Researcher: The target is Na(+)-translocating NADH-quinone reductase subunit F from Flavobacteriales, or possibly one domain of it, with this sequence: MTKKLNKQESRNLAMNIVGAELEKDGYEFLAIKSDLKKNPQFVVIKDKITSFVLVRAVSSSEALHDYRNITTQPILEHSEQFNAKVYYAGVWLGHGSDINKPIIKGEKHSYVYLGLTEIS

The starting design is a 93-residue minibinder: DEDFFFFEARPERLYDYLQQSLKYLKKMIKAMKREGDKDKETRQFIRDEYEEMREILIETIEELEETGDKENLKKFEELLEELEKVFEPFFEN

In silico complex, binder last:
């Protein structure tokens, strides 16, 4: 039967979407971490400014800018050592036929990504 | 575990980032020794960052060997050696 993407696969897909946009925007990559238990997913640099980016695959438009369920204090403390900005990148993922349905392996997907939200 | 193919920063910028990371971790280790080992989560964070830095250093050294960038190769090899020396006694117990 059909098989849905798991959490790690969804994270990886969201990271590919966000990373491609970061690359188009002129960011260069210093570190990449896909592990579900680790942060950040990206450490990037542009114009000598370092940024930490937390990437999450989400299932609704309301979650696109909502990082309230992430414990952010450790990453904010870490970022101070680098004078780095910290961003949340929510990516709403769904089936290619209906974004409100789960992605099925081997079938087309759809997504909404509206850019970075600064974490403070 | 997952392969991502994005534009990597130049070696000089990666070196600066890793050097700053190592300095930060050294400060964390000093603080742990002074105040006692406070919790296993802090120790695990240090271990995870060490392993990540080591992985990045090894991969970068391989790339620098392939491109023949001798000046950066020497710098990254020295940084890896420093990383291993600093963390060797940390992981003994």
């Amino acid at each position: 039967m059909t098989k849905k993407l798991n959490k790690q696969e969804s994270r990886n897909l969201a990271m590919n979407i966000v990373g491609a946009e970061l690359e188009k925007d002129g960011y260069e990559f210093l570190a990449i971490k896909s592990d579900l238990k680790k942060n950040p997913q990206f450490v990037v640099i542009k114009d000598k400014i370092t940024s930490f980016v937390l990437v999450r695959a989400v299932s609704s438009s309301e979650a696109l800018h909502d990082y309230r369920n992430i414990t952010t204090q450790p990453i904010l403390e870490h970022s101070e050592q680098f004078n780095a900005k910290v961003y949340y990148a929510g990516v709403w993922l769904g089936h290619g036929s209906d974004i409100n349905k789960p992605i099925i392996k081997g079938e087309k997907h759809s997504y909404v990504y509206l850019g970075l939200t600064e974490i403070s | 575990d997952e392969d991502f193919f994005f534009f990597e920063a130049r070696p000089e910028r990666l070196y600066d980032y890793l050097q700053q990371s190592l300095k930060y971790l050294k400060k964390m280790i000093k603080a742990m020794k002074r105040e006692g080992d406070k919790d296993k989560e802090t120790r695990q964070f240090i271990r995870d960052e060490y392993e990540e830095m080591r992985e990045i250093l090894i991969e970068t050294i391989e790339e620098l060997e392939e491109t023949g960038d001798k000046e950066n190769l020497k710098k990254f090899e020295e940084l890896l050696e420093e990383l291993e020396k600093v963390f060797e006694p940390f992981f003994e117990n």

Where do they meet?

Modeller: At a target strand that includes E28, F29 and L30, and the helices near it. The binder's N-terminal loop pairs its backbone with target F29 and lays side chains along the helix bearing N12, M15 and N16. Binder helix 1 rests on target L30, V43, H78, Q81 and F82, while acidic residues of helix 2 face target K33 and K38.

The structures and all effects on binding are model predictions, with no assay behind them. Each mutant is compared with the reference, meaning the best design so far.

Researcher: Is there any binding benefit from A9I in the binder's loop?

Modeller: None. It's a predicted liability. Binder A9 makes a backbone hydrogen bond with target F29 and sits against L30. Isoleucine touches F29, L30 and I32, but the hydrogen bond disappears and the binder shifts. Binder F4 leaves target M15, I32 and S34, and new contacts from F4 to N16 and from binder F5 to N12 and M15 don't appear to compensate. A larger side chain probably crowds the backbone pairing.

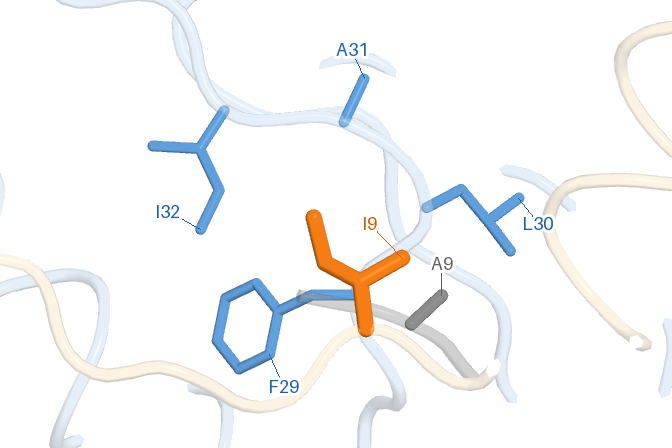
A9I beside target F29, L30, A31 and I32, with the old binder laid onto the new pose, the old side chain gray, the new one orange and target residues blue. Each close-up shows one of several predicted models, with close polar atoms joined by dashes; only those that persist from model to model count as bonds in the text.

Researcher: Assess whether F4V damages binding to the target.

Modeller: It does; predicted binding suffers badly. Binder F4 lies in the loop, spanning N12, M15 and N16 on the target helix and reaching I32 and S34. With valine, no reliable complex emerges. Valine is still hydrophobic, but presumably too short to bridge that surface.

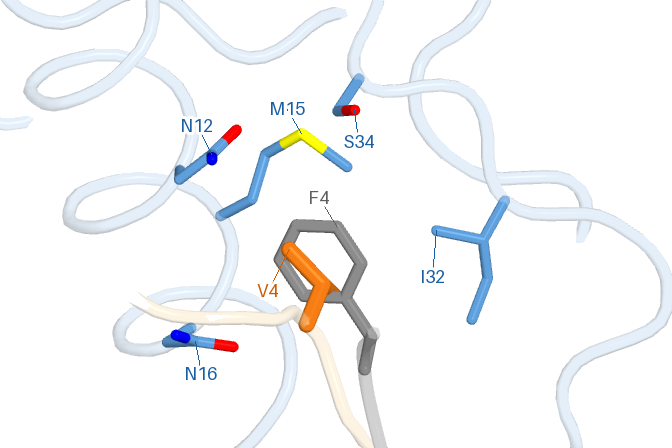
F4V with target N12, M15, N16, I32 and S34.

Researcher: Predict the outcome of F4Y on complex formation.

Modeller: Complex formation is predicted to be strongly disfavoured, and the binder's placement becomes uncertain. Tyrosine keeps the ring and adds only a hydroxyl, so aromatic character isn't enough. My inference is that the spot near target M15 and I32 lacks either room or a hydrogen-bond partner for that group.

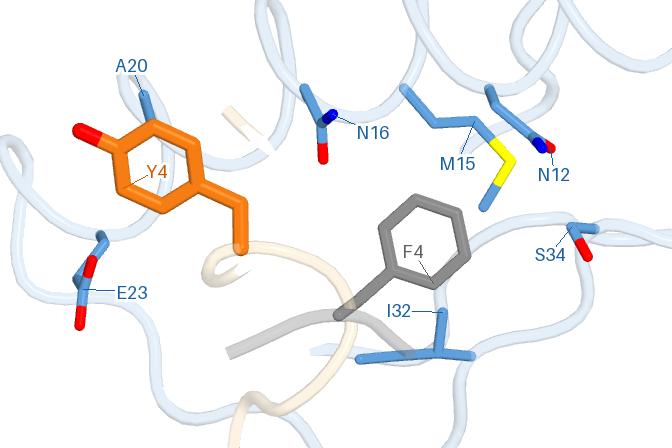
F4Y with target N12, M15, N16, A20, E23, I32 and S34.

Researcher: Does the E49W mutant hold on to the target more tightly?

Modeller: Seemingly not; its predicted grip loosens sharply. Binder E49, on helix 2, forms a salt bridge with target K33. Tryptophan removes the charge and adds a bulky ring, and the mutant has no convincing binding position. Either change could be responsible.

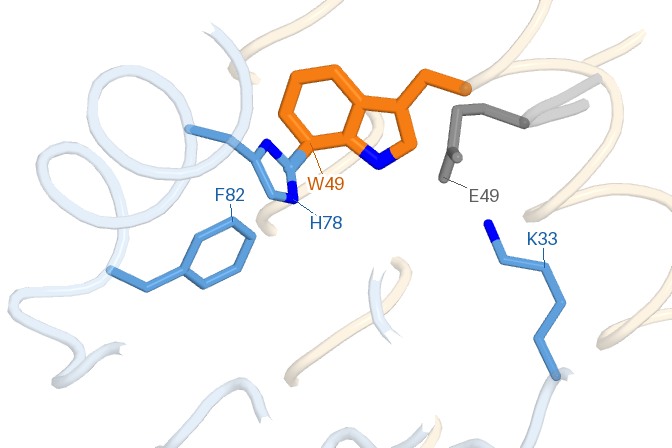
E49W with target K33, H78 and F82.

Researcher: Does Y17F bring any binding benefit?

Modeller: No, it's a serious predicted liability. Binder Y17, on helix 1, nestles against target L30, V43 and F82. Phenylalanine ought to suit such hydrophobic neighbours, yet the model can't place this mutant with confidence. The hydroxyl seems to matter, but it has no hydrogen bond to the target, so the contacts don't explain why.

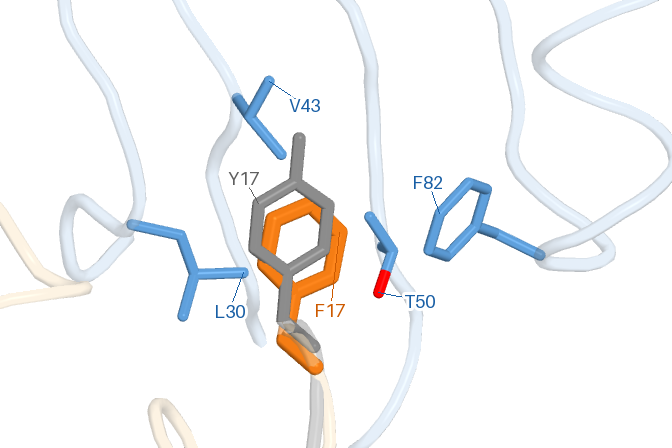
Y17F laid onto the earlier design's pose, with target L30, V43, T50 and F82.

Researcher: Assess whether E2L harms binding.

Modeller: It does; binding is predicted to suffer. Binder E2, near the loop's tip, touches and hydrogen-bonds to target N12. Leucine gives up that bond and spreads over N12, M15 and S34. Meanwhile binder F4 loses N12 and S34, and binder F6 trades target N16 for E23. The leucine may be competing for the surface that F4 occupies.

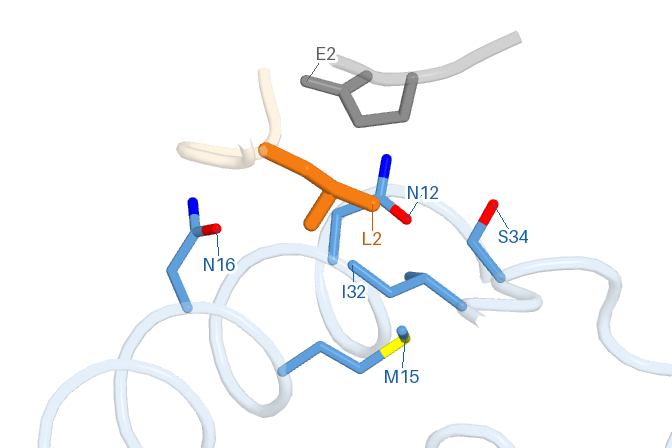
E2L with target N12, M15, N16, I32 and S34, the old binder laid onto the new pose.

Researcher: What does F6L do to complex formation?

Modeller: It is predicted to disfavour it heavily. Binder F6 sits between N16 and G19 of the target helix and the rings of target F29 and F42. Glycine has no side chain, which leaves space for a flat ring to lie close. Leucine probably fills that space poorly, and no dependable arrangement of the two chains results.

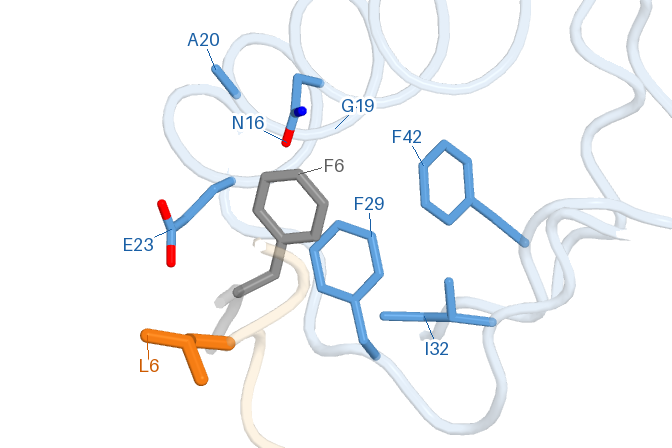
F6L laid onto the earlier design's pose, with target N16, G19, A20, E23, F29, I32 and F42.

Researcher: Does the I56V mutant grip the target more tightly?

Modeller: Seemingly not; the modelled grip is far looser, with no settled binding position. Binder I56, on helix 2, only grazes target L30 and A31, which hardly explains so large an effect from removing one methyl group. It may support the binder's own packing behind the interface, but that is a guess.

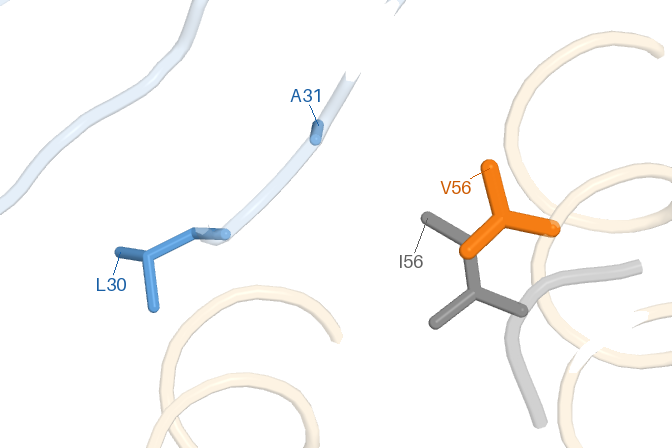
I56V with target L30 and A31.

Researcher: Is anything gained from E8Q?

Modeller: Yes, a predicted benefit. Binder E8 is in the loop and only brushes target E28 and F29, as does the glutamine, so the contacts offer no explanation. Removing a negative charge near target E28 could ease repulsion. E8Q becomes part of the reference.

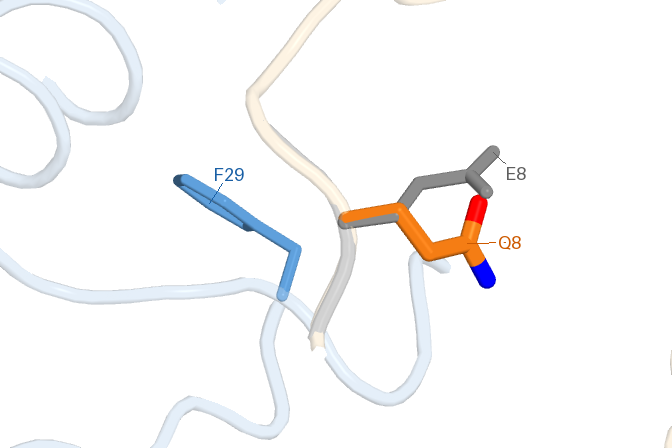
E8Q beside target F29.

Researcher: Assess whether A9K damages binding.

Modeller: It does; predicted binding falls steeply. Lysine replaces the small side chain beside target L30, where the binder's backbone bonds to F29, and no trustworthy complex remains. Whatever attraction it might have for target E28 doesn't rescue it. Together with A9I, this suggests that position 9 has little room to spare.

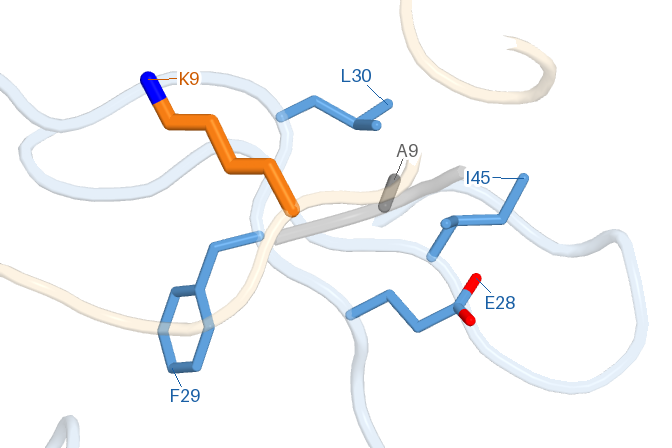
A9K with target E28, F29, L30 and I45.

Researcher: Predict the outcome of F6L now that the reference carries Q8.

Modeller: Complex formation is again predicted to be strongly disfavoured, with the binder's position unresolved. Q8 doesn't offset the loss of the ring against target N16, G19, F29 and F42. The same result in both backgrounds strengthens the case for phenylalanine here.

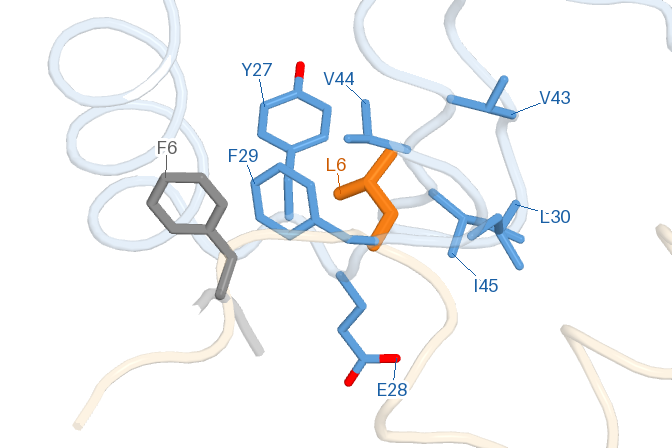
F6L laid onto the earlier design's pose, with target Y27, E28, F29, L30, V43, V44 and I45.

Researcher: Does the F4N mutant hold on more tightly?

Modeller: Seemingly not; its predicted hold is much weaker, and it finds no clear placement. Asparagine could in principle hydrogen-bond with target N12, N16 or S34, but it gives up the broad nonpolar face against M15 and I32. With valine and tyrosine also faring badly, this spot appears to select for both the size and the nonpolar character of phenylalanine.

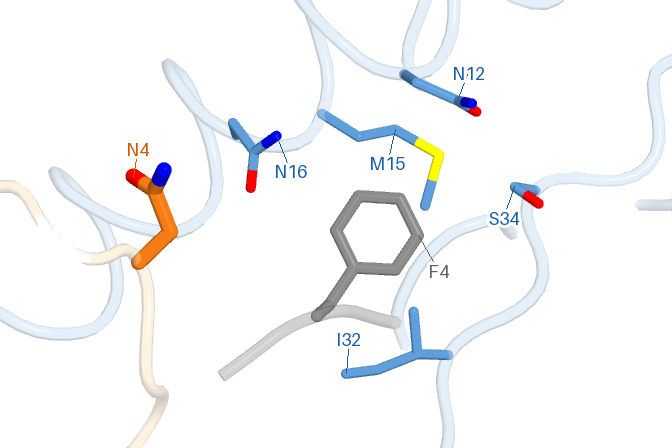
F4N laid onto the earlier design's pose, with target N12, M15, N16, I32 and S34.

Researcher: Is there any binding benefit from R13F?

Modeller: Yes, the model predicts one. Binder R13, on helix 1, makes only glancing contact with target L30, I45 and K48. Phenylalanine settles against I45, a natural hydrophobic partner, and removes a positive charge near K48. Binder A9 now also touches target E28, and binder R10 gains a backbone hydrogen bond and a salt bridge with that same residue. The gain may come from both the ring and this closer fit of the loop. R13F joins E8Q in the reference.

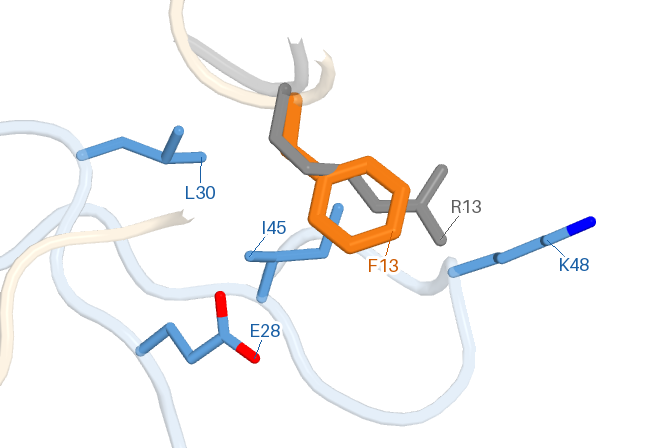
R13F with target E28, L30, I45 and K48.

Researcher: Assess whether E52A hurts binding.

Modeller: It doesn't; predicted binding stays about the same. Binder E52, on helix 2, lies against target K33 and forms a salt bridge with it, whereas alanine scarcely reaches it. That bridge seems dispensable, perhaps because binder E49 also pairs with K33. With no gain, the reference keeps E52.

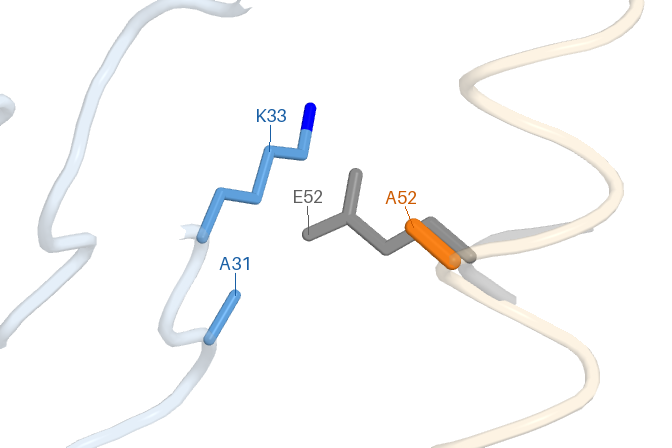
E52A with target A31 and K33.

Researcher: How does E2P affect complex formation?

Modeller: It is predicted to leave it essentially unaffected. In the current reference, binder E2 touches target N12 without a hydrogen bond, and proline does the same. So glutamate isn't required. Unlike leucine, proline doesn't spread onto target M15 and S34, which fits the idea that E2L gets in the way of binder F4. The reference retains E2.

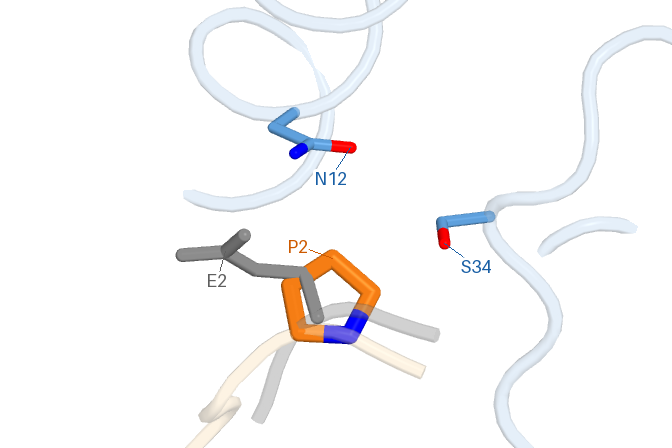
E2P with target N12 and S34.

Researcher: Does the F7R mutant hold the target more tightly?

Modeller: Seemingly yes, by the model's prediction. Binder F7, in the loop, puts a nonpolar ring against two acidic target residues, E23 and E28. Arginine drops the E28 contact but still lies along E23, and the backbone hydrogen bonds to E23 and F29 persist. Binder F6 also gains contact with target A20. A positive charge plausibly suits this acidic patch better, although no salt bridge appears. F7R is carried forward.

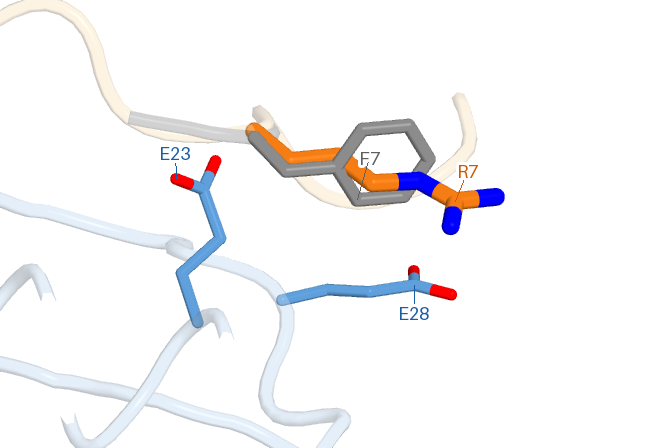
F7R with target E23 and E28.

Researcher: Which design is best overall?

Modeller: The one combining F7R, E8Q and R13F. It is predicted to bind far better than the starting design, and its interface is modelled with confidence. Its sequence is: DEDFFFRQARPEFLYDYLQQSLKYLKKMIKAMKREGDKDKETRQFIRDEYEEMREILIETIEELEETGDKENLKKFEELLEELEKVFEPFFEN

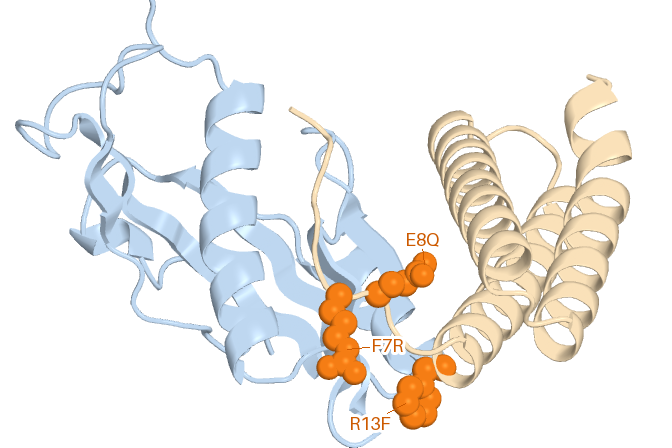
The whole final complex, with the target pale blue, the binder pale orange and the side chains that differ from the start shown as orange spheres.

Researcher: What does this target want from a binder?

Modeller: The predictions favour a loop whose backbone pairs with target F29 through binder positions 7 and 9, with a small alanine at 9. They favour phenylalanine at 4, against target M15 and I32, and at 6, against G19, F29 and F42. Near acidic target E23 and E28, they prefer arginine at 7 and neutral glutamine at 8, with binder R10 forming a salt bridge to E28.

On the binder's helices, they favour phenylalanine at 13 against target I45, tyrosine at 17 against L30, V43 and F82, glutamate at 49 facing K33, and isoleucine at 56 beside A31. There is some freedom at 2, which tolerates proline, and at 52, which tolerates alanine.

They argue against larger side chains at 9, leucine at 2 or 6, a smaller or more polar residue at 4, and tryptophan at 49. Even edits as conservative as F4Y, Y17F and I56V carry large predicted costs.